# Nanobody mutations against a putative bacterial gamma-glutamylcyclotransferase

Target sequence: MSTSAAFSVSFFEEDGIWAVHPEGASLSLSEVLHGDAVFVSGKLMDPTFAYKVTGRYVPFAAAIAKGFARGERGSGKKKMPILERKRGGIVLGVLLLDVSENDLQKLDAFEQVPELRERVSIRVTVGARERPAYTFLLKR

Starting nanobody: QVQLQESGGGLVQAGGSLRLSCAASGNVYSMIIMGWYRQAPGKEREFVAAIYMFGEIIYADSVKGRFTISRDNAKNTVYLQMNSLKPEDTAVYYCASIDNDYWGQGTQVTVSS

Predicted starting complex, target first:
Amino acid sequence: MSTSAAFSVSFFEEDGIWAVHPEGASLSLSEVLHGDAVFVSGKLMDPTFAYKVTGRYVPFAAAIAKGFARGERGSGKKKMPILERKRGGIVLGVLLLDVSENDLQKLDAFEQVPELRERVSIRVTVGARERPAYTFLLKR
Amino acid sequence: QVQLQESGGGLVQAGGSLRLSCAASGNVYSMIIMGWYRQAPGKEREFVAAIYMFGEIIYADSVKGRFTISRDNAKNTVYLQMNSLKPEDTAVYYCASIDNDYWGQGTQVTVSS
Repeated sequence: MSTSAAFSVSFFEEDGIWAVHPEGASLSLSEVLHGDAVFVSGKLMDPTFAYKVTGRYVPFAAAIAKGFARGERGSGKKKMPILERKRGGIVLGVLLLDVSENDLQKLDAFEQVPELRERVSIRVTVGARERPAYTFLLKR
Repeated sequence: QVQLQESGGGLVQAGGSLRLSCAASGNVYSMIIMGWYRQAPGKEREFVAAIYMFGEIIYADSVKGRFTISRDNAKNTVYLQMNSLKPEDTAVYYCASIDNDYWGQGTQVTVSS
């Protein structure tokens, strides 16, 4: 991995969860399952890019959003990936963990909330567990 | 831009094995999730397996225990070892850089009874 920060992994074997975090900043299982979290499926899955948006290395884990599909809006160089509801669909992504209110403000700005998108709560799968998480959908 | 090239497909008898490869070239730095989907005639494309850059692996229920995904970062290559193949596994298999929405052209896998 070619990042500028040292990362470690905490493995919660019973739950099948691999939480990736900055060295020395591990999370408890309770923080992984119950803390504020954001599901992302685009550029924000890259830890370096997420750092550029939030100003810190946000911990994360692999996650799935069931009932969704990746889509696009626009054409050519103006194509924009979007997350759409779709019965029976799955989207593989990343769950950003230990998300602060400051982080949410910066993520909202990047996603152009409220002008383009809205931040909503959905259910995600992390390892063998399900939990709520925020994500960003185009406004209806 | 990433280009994905699949190989390893073919005809195999039920119970047999195949190993698919997917070589990535171009700007491969940010391929967070690599994986395999498949599409049988008349059906929608379905998820098979994925591997994250951090090592976590996800399988579709229909292939758990029979298929193994792996990743060789030095070669920028993702593999799908398919064992105990069934006629129901017959499909075109597509390699994908899931986070970038890049897809290979597909490789045919045909499992005869």

The site was a largely hydrophobic surface of target strands, including Trp18, Val20, Phe60, Ala62, Ile64, Arg70 and Leu92 to Val94, together with helical Met45. All structures and binding outcomes here were computed, and none was measured in an assay.

Nanobody residues are numbered sequentially along the chain. Each mutant was built on and compared with the template, meaning the best design up to that point.

## 1. p.Tyr52Ile

In CDR2, Tyr52 packed against target Ala62, Gly93 and Val94 and hydrogen-bonded to the backbone of Ala63 and Gly93. Predicted affinity fell sharply with isoleucine. No reliable binding pose emerged, perhaps because a short, branched side chain replaced neither the ring nor its hydroxyl.

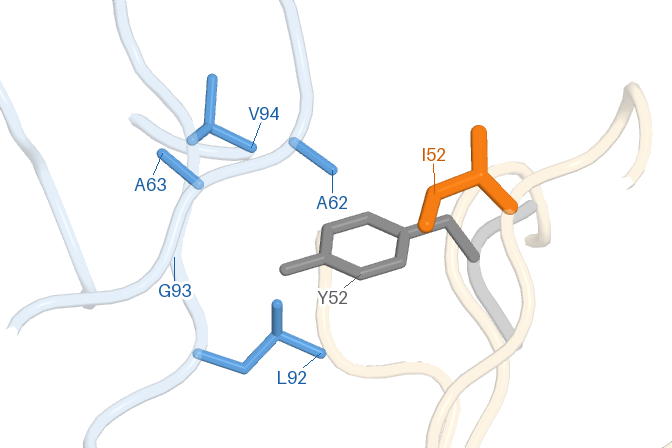
The p.Tyr52Ile mutation near target Ala62, Ala63 and Gly93, with the old side chain gray, the new one orange and target residues blue. Each close-up shows one of several predicted models, with close polar atoms joined by dashes; the text goes by what most predictions agree on, which may be fewer bonds.

## 2. p.Ile33Glu

Ile33, in CDR1, lay against target Met45 and Leu92. Glutamate brought a large fall in predicted affinity. The complex could not be modelled with confidence; burying a charge beside these nonpolar residues was probably costly.

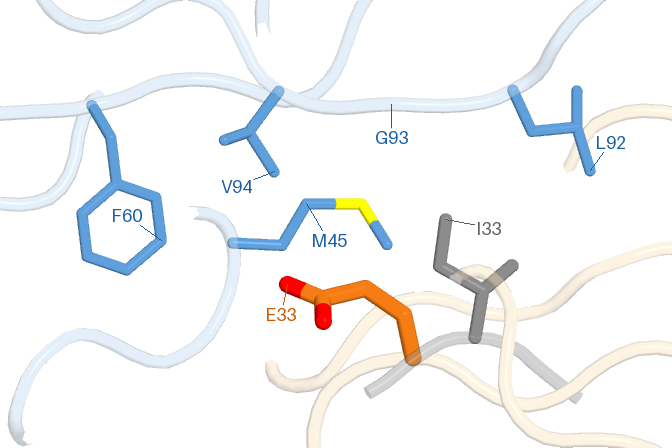
The p.Ile33Glu mutation beside target Met45 and Leu92.

## 3. p.Ile33Val and p.Glu56Ala

Ile33 contacted target Met45 and Leu92, while CDR2's Glu56 rested on target Trp18 and Ala62. Predicted affinity rose, and this mutant became the template.

Val33 only grazed its neighbours, Ala56 kept the Trp18 contact, and binder Phe54 gained packing on Trp18 and Ala62. Removing bulk or charge may have let CDR2 settle, though neither mutation was tested alone.

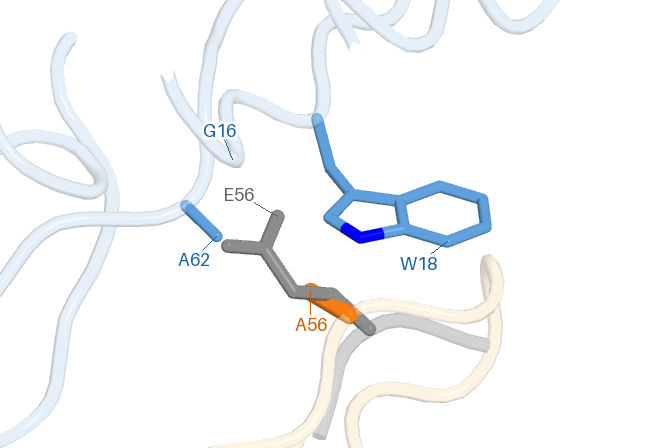
The p.Glu56Ala mutation near target Trp18 and Ala62.

## 4. p.Ala56Ser and p.Ile98Phe

Ala56 packed on target Trp18, and CDR3's Ile98 brushed target Arg70. The pair lowered predicted affinity.

Ser56 still met Trp18, while Phe98 made a backbone hydrogen bond to Arg70 and packed on target Leu92. Binder Val33 also gained Leu92, but framework Phe47 lost it. Crowding there, or a hydroxyl beside Trp18, could have been responsible.

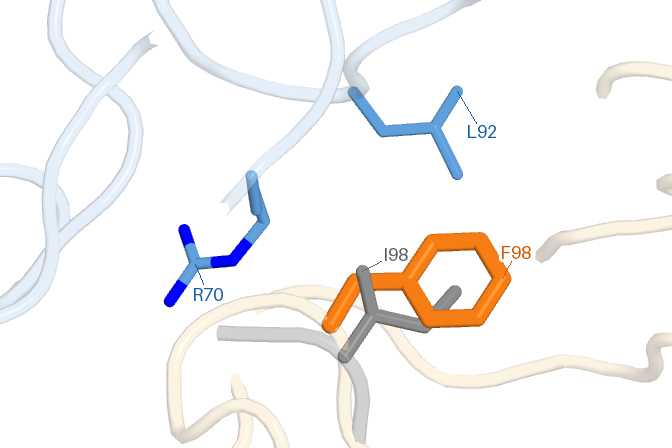
The p.Ile98Phe mutation with target Arg70 and Leu92.

## 5. p.Val33Ile and p.Tyr52His

Val33 lightly touched target Met45 and Leu92; Tyr52 packed on target Ala62 and Gly93 and bonded to the Ala63 and Gly93 backbone. Predicted affinity fell steeply.

Ile33 packed on Met45, while His52 lay against target Phe60 without tyrosine's hydrogen bonds. Losing those bonds was a plausible cause, although the two mutations were not separated here.

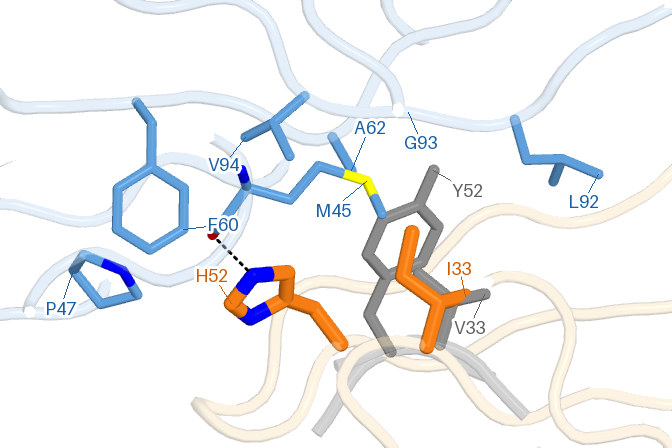
The p.Tyr52His and p.Val33Ile mutations among target Met45, Phe60, Ala62 and Leu92.

## 6. p.Val33Ser

Val33 made only marginal contact with target Met45 and Leu92. With serine, predicted affinity rose, and the mutation was carried into the template.

Ser33 had no persistent target contact. Binder Ile98 now packed on Met45 and Asn100 on target Arg70, while binder Ile32 lost target Met45 and Asp46, and Asp99 loosened from Met45. A small, uncharged residue may have left room for CDR3 to sit more favorably.

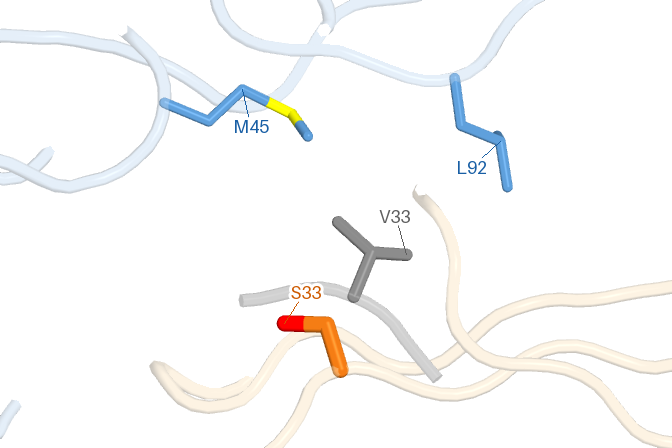
The p.Val33Ser mutation near target Met45 and Leu92.

## 7. p.Asp99Asn and p.Asp101Gly

In CDR3, Asp99 skimmed target Met45 and Arg70, and Asp101 had no lasting partner. Predicted affinity was essentially unchanged, so the template stayed.

Asn99 packed on Met45, and Gly101 remained free. Binder Ile32 regained target Met45 and Asp46, but Ile98 lost Met45 and Asn100 lost Arg70, suggesting an even trade.

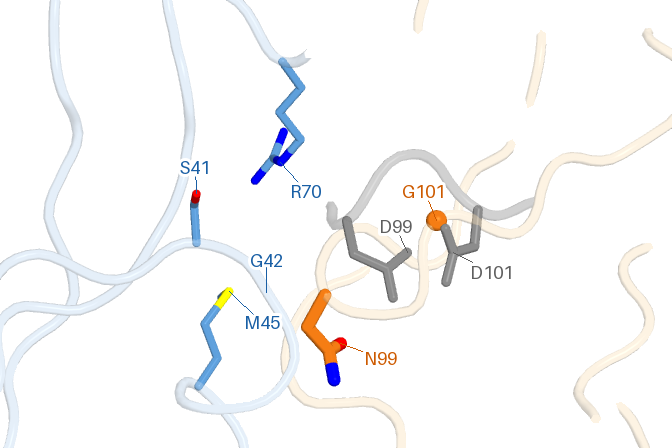
The p.Asp99Asn and p.Asp101Gly mutations near target Met45 and Arg70.

## 8. p.Ala56Gly

The methyl group of Ala56 sat against target Trp18. Removing it made predicted affinity fall. Gly56 scarcely reached Trp18, although binder Ile58 gained target Ala62. The methyl probably supplied useful packing, and glycine may also have loosened the loop.

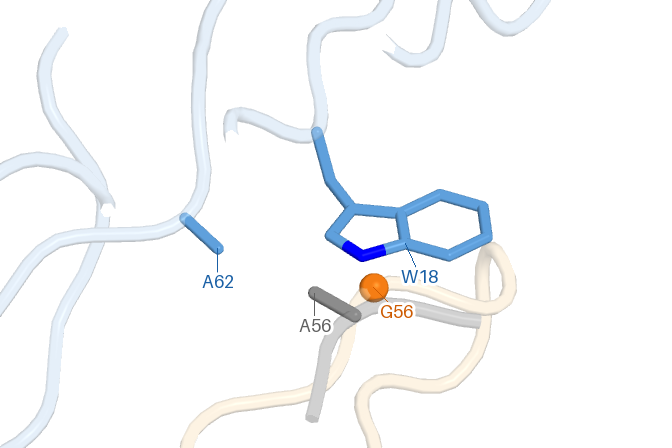
The p.Ala56Gly mutation beside target Trp18 and Ala62.

## 9. p.Ile57Thr and p.Asp99Asn

CDR2's Ile57 just touched target Trp18, and Asp99 just touched target Met45 and Arg70. Together, the mutations reduced predicted affinity.

Both new residues kept those faint contacts, with Asn99 also brushing target Ser41. Arg70 lost its hydrogen bond to the binder's Ile98 backbone and its packing with Asn100. That may explain the fall, but neither mutation could be singled out.

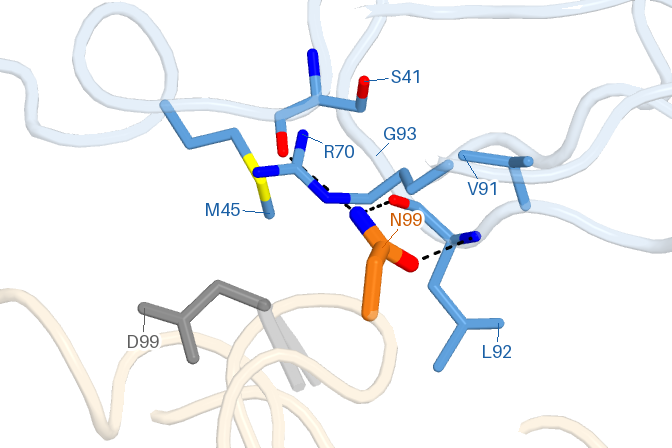
The p.Asp99Asn mutation near target Ser41, Met45 and Arg70.

## 10. p.Tyr52Phe and p.Ile58Leu

Tyr52 packed on target Ala62 and Gly93 and made its backbone hydrogen bonds, while Ile58, also in CDR2, leaned on target Ile64. Predicted affinity fell.

Phe52 kept the packing and added target Val94, but made no hydrogen bonds. Leu58 contacted Ala62 and Ile64. Binder Ala50 lost target Leu92, and Phe54 lost target Trp18. The missing hydroxyl was a likely contributor, though leucine may have shared the cost.

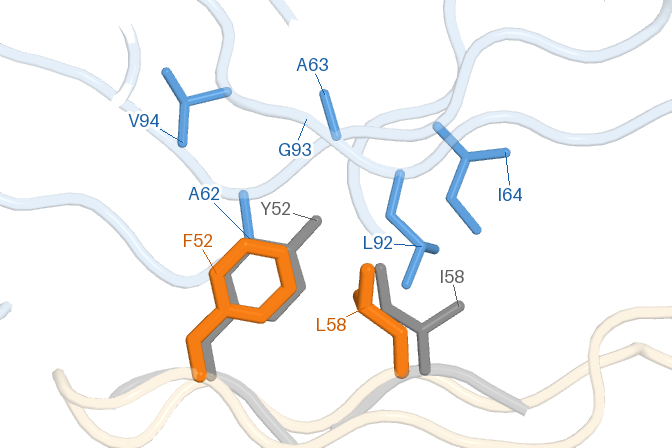
The p.Tyr52Phe and p.Ile58Leu mutations near target Ala62, Ala63, Ile64 and Gly93.

## 11. p.Tyr52His

Tyr52 lay across target Ala62 and Gly93, bonded to the Ala63 and Gly93 backbone. Histidine alone caused a large fall in predicted affinity. No dependable pose was found; the shorter, more polar ring probably could not combine that packing with the reach to the backbone.

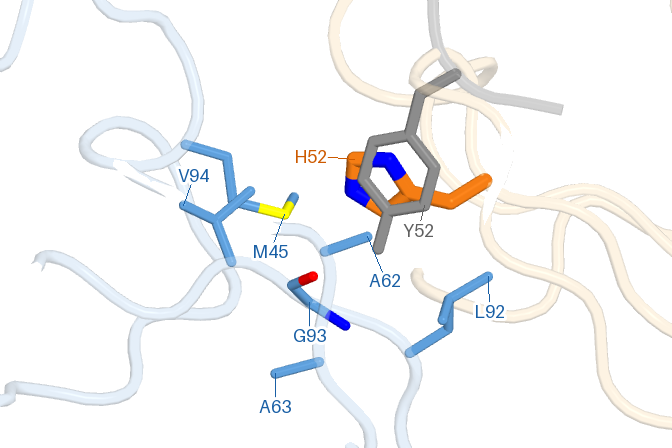
The p.Tyr52His mutation beside target Ala62, Ala63 and Gly93.

## 12. p.Tyr52His and p.Asp99Lys

Tyr52 contacted target Ala62, Ala63 and Gly93, whereas Asp99 merely grazed target Met45 and Arg70. Predicted affinity dropped heavily. The pose was again uncertain. Histidine had been enough to do this alone, so lysine's effect remained unknown.

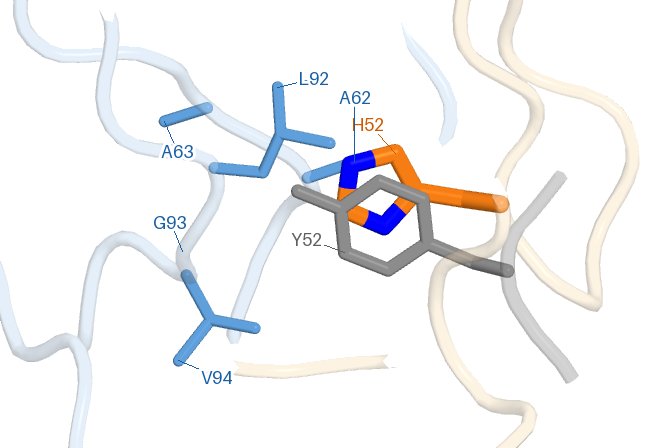
The p.Tyr52His mutation with target Ala62, Ala63, Gly93 and Val94.

## 13. p.Phe54Ile

Phe54, in CDR2, nestled among target Trp18, Val20, Phe60 and Ala62. Isoleucine left predicted affinity about level, and the template was retained. Ile54 packed only on Trp18 and Val20, suggesting that hydrophobic contact here did not require a ring.

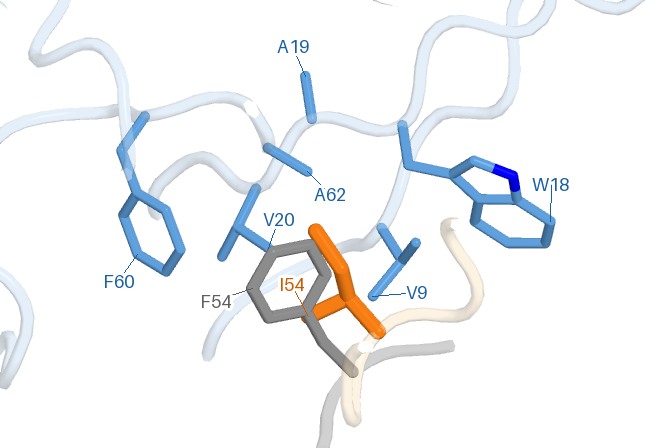
The p.Phe54Ile mutation among target Trp18, Val20, Phe60 and Ala62.

## 14. p.Gly55Phe

CDR2's Gly55 passed lightly by target Trp18. Predicted affinity fell far below the template's. Phe55 packed on Trp18, but binder Phe54 lost that contact. The ring may have displaced its neighbour, or the turn may have needed glycine's backbone freedom.

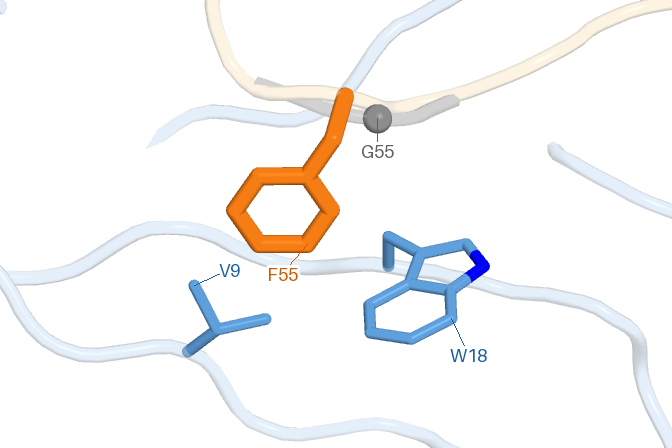
The p.Gly55Phe mutation near target Val9 and Trp18.

## 15. p.Phe54Trp

Phe54 packed against target Trp18, Val20, Phe60 and Ala62. With tryptophan, predicted affinity held about steady, and the mutation was not kept.

Trp54 retained Trp18 and Phe60, exchanging the others for target Phe11, Pro47 and Val94; binder Tyr52 also gained Val94. The patch seemed broad enough to accept different hydrophobic shapes.

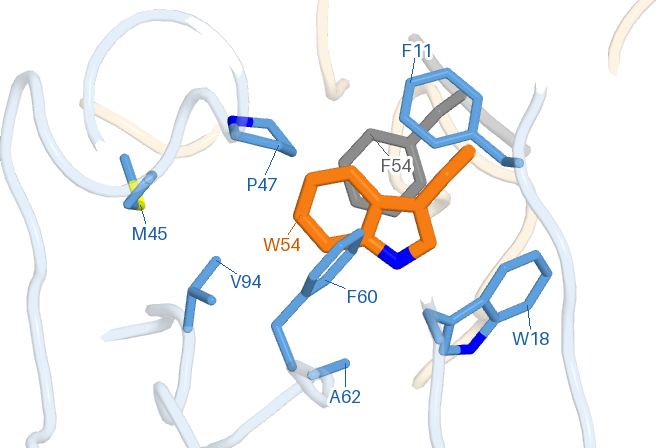
The p.Phe54Trp mutation among target Phe11, Trp18, Pro47, Phe60 and Val94.

## 16. p.Ala56Leu

Ala56 rested on target Trp18. Leucine produced a steep fall in predicted affinity.

Leu56 spread across target Trp18, Val20, Phe60 and Ala62, the patch used by binder Phe54, which lost Trp18 and gained target Pro47. Despite other new packing, binder Ala50 lost target Leu92, and framework Glu44 lost its salt bridge to target Lys86. The extra bulk probably shifted the whole nanobody.

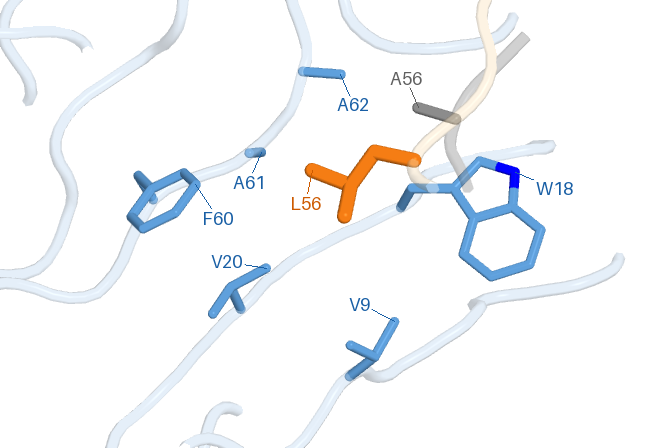
The p.Ala56Leu mutation among target Trp18, Val20, Phe60 and Ala62.

## 17. p.Gly55Leu and p.Ala56Leu

Gly55 brushed target Trp18, and Ala56 packed against it. Predicted affinity fell sharply.

Leu55 took up Trp18, Leu56 met target Ala62, and binder Met53 reached target Phe60. Binder Phe54 lost Trp18, Ala50 lost target Leu92, and Tyr52 lost its bond to target Ala63. Crowding was again likely, although Leu56 alone had already caused a large fall.

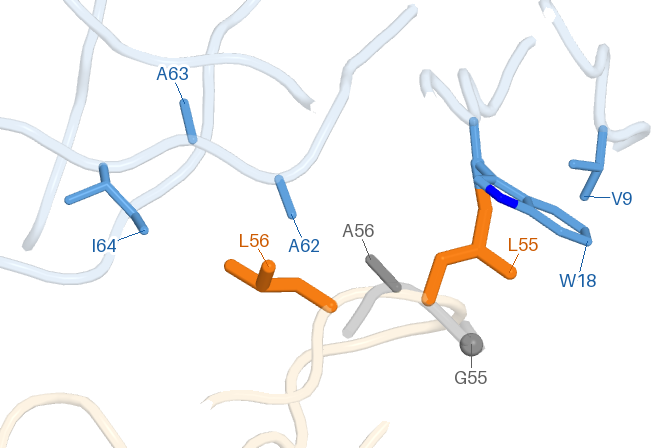
The p.Gly55Leu and p.Ala56Leu mutations near target Trp18 and Ala62.

## The final design

Mutant 6 was the best overall. It differed from the start by p.Ile33Ser and p.Glu56Ala, had much higher predicted affinity, and its interface was modelled with confidence.

Final sequence: QVQLQESGGGLVQAGGSLRLSCAASGNVYSMISMGWYRQAPGKEREFVAAIYMFGAIIYADSVKGRFTISRDNAKNTVYLQMNSLKPEDTAVYYCASIDNDYWGQGTQVTVSS

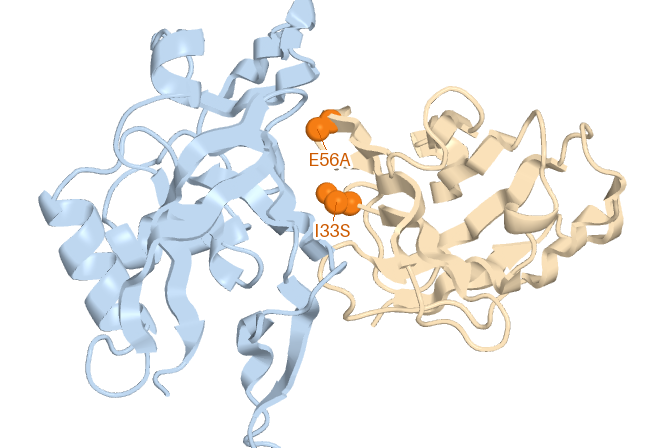
The final complex, with the target pale blue, the binder pale orange and side chains that differ from the start as orange spheres.

## What the predictions favored

CDR2 carried much of the modelled interface. The predictions favored tyrosine at binder position 52, combining ring packing on target Ala62 and Gly93 with hydrogen bonds to the Ala63 and Gly93 backbone. At 54, phenylalanine, isoleucine and tryptophan served similarly near target Trp18. Glycine was preferred at 55, and alanine at 56.

Near target Met45 and Leu92, the predictions favored small, uncharged serine at binder position 33. Binder Ile98 packed on both target residues and, with Asn100, engaged target Arg70. Further support came from binder Phe47 on target Ile90 and Leu92, Ala50 on Leu92, Ile58 on Ile64, and the Glu44 salt bridge to target Lys86, though none was tested alone.

The predictions argued against replacing binder Tyr52, putting glutamate at 33, adding bulk at 55 or 56, or removing the methyl at 56. Extra hydrophobic contacts did not pay when they appeared to displace existing ones.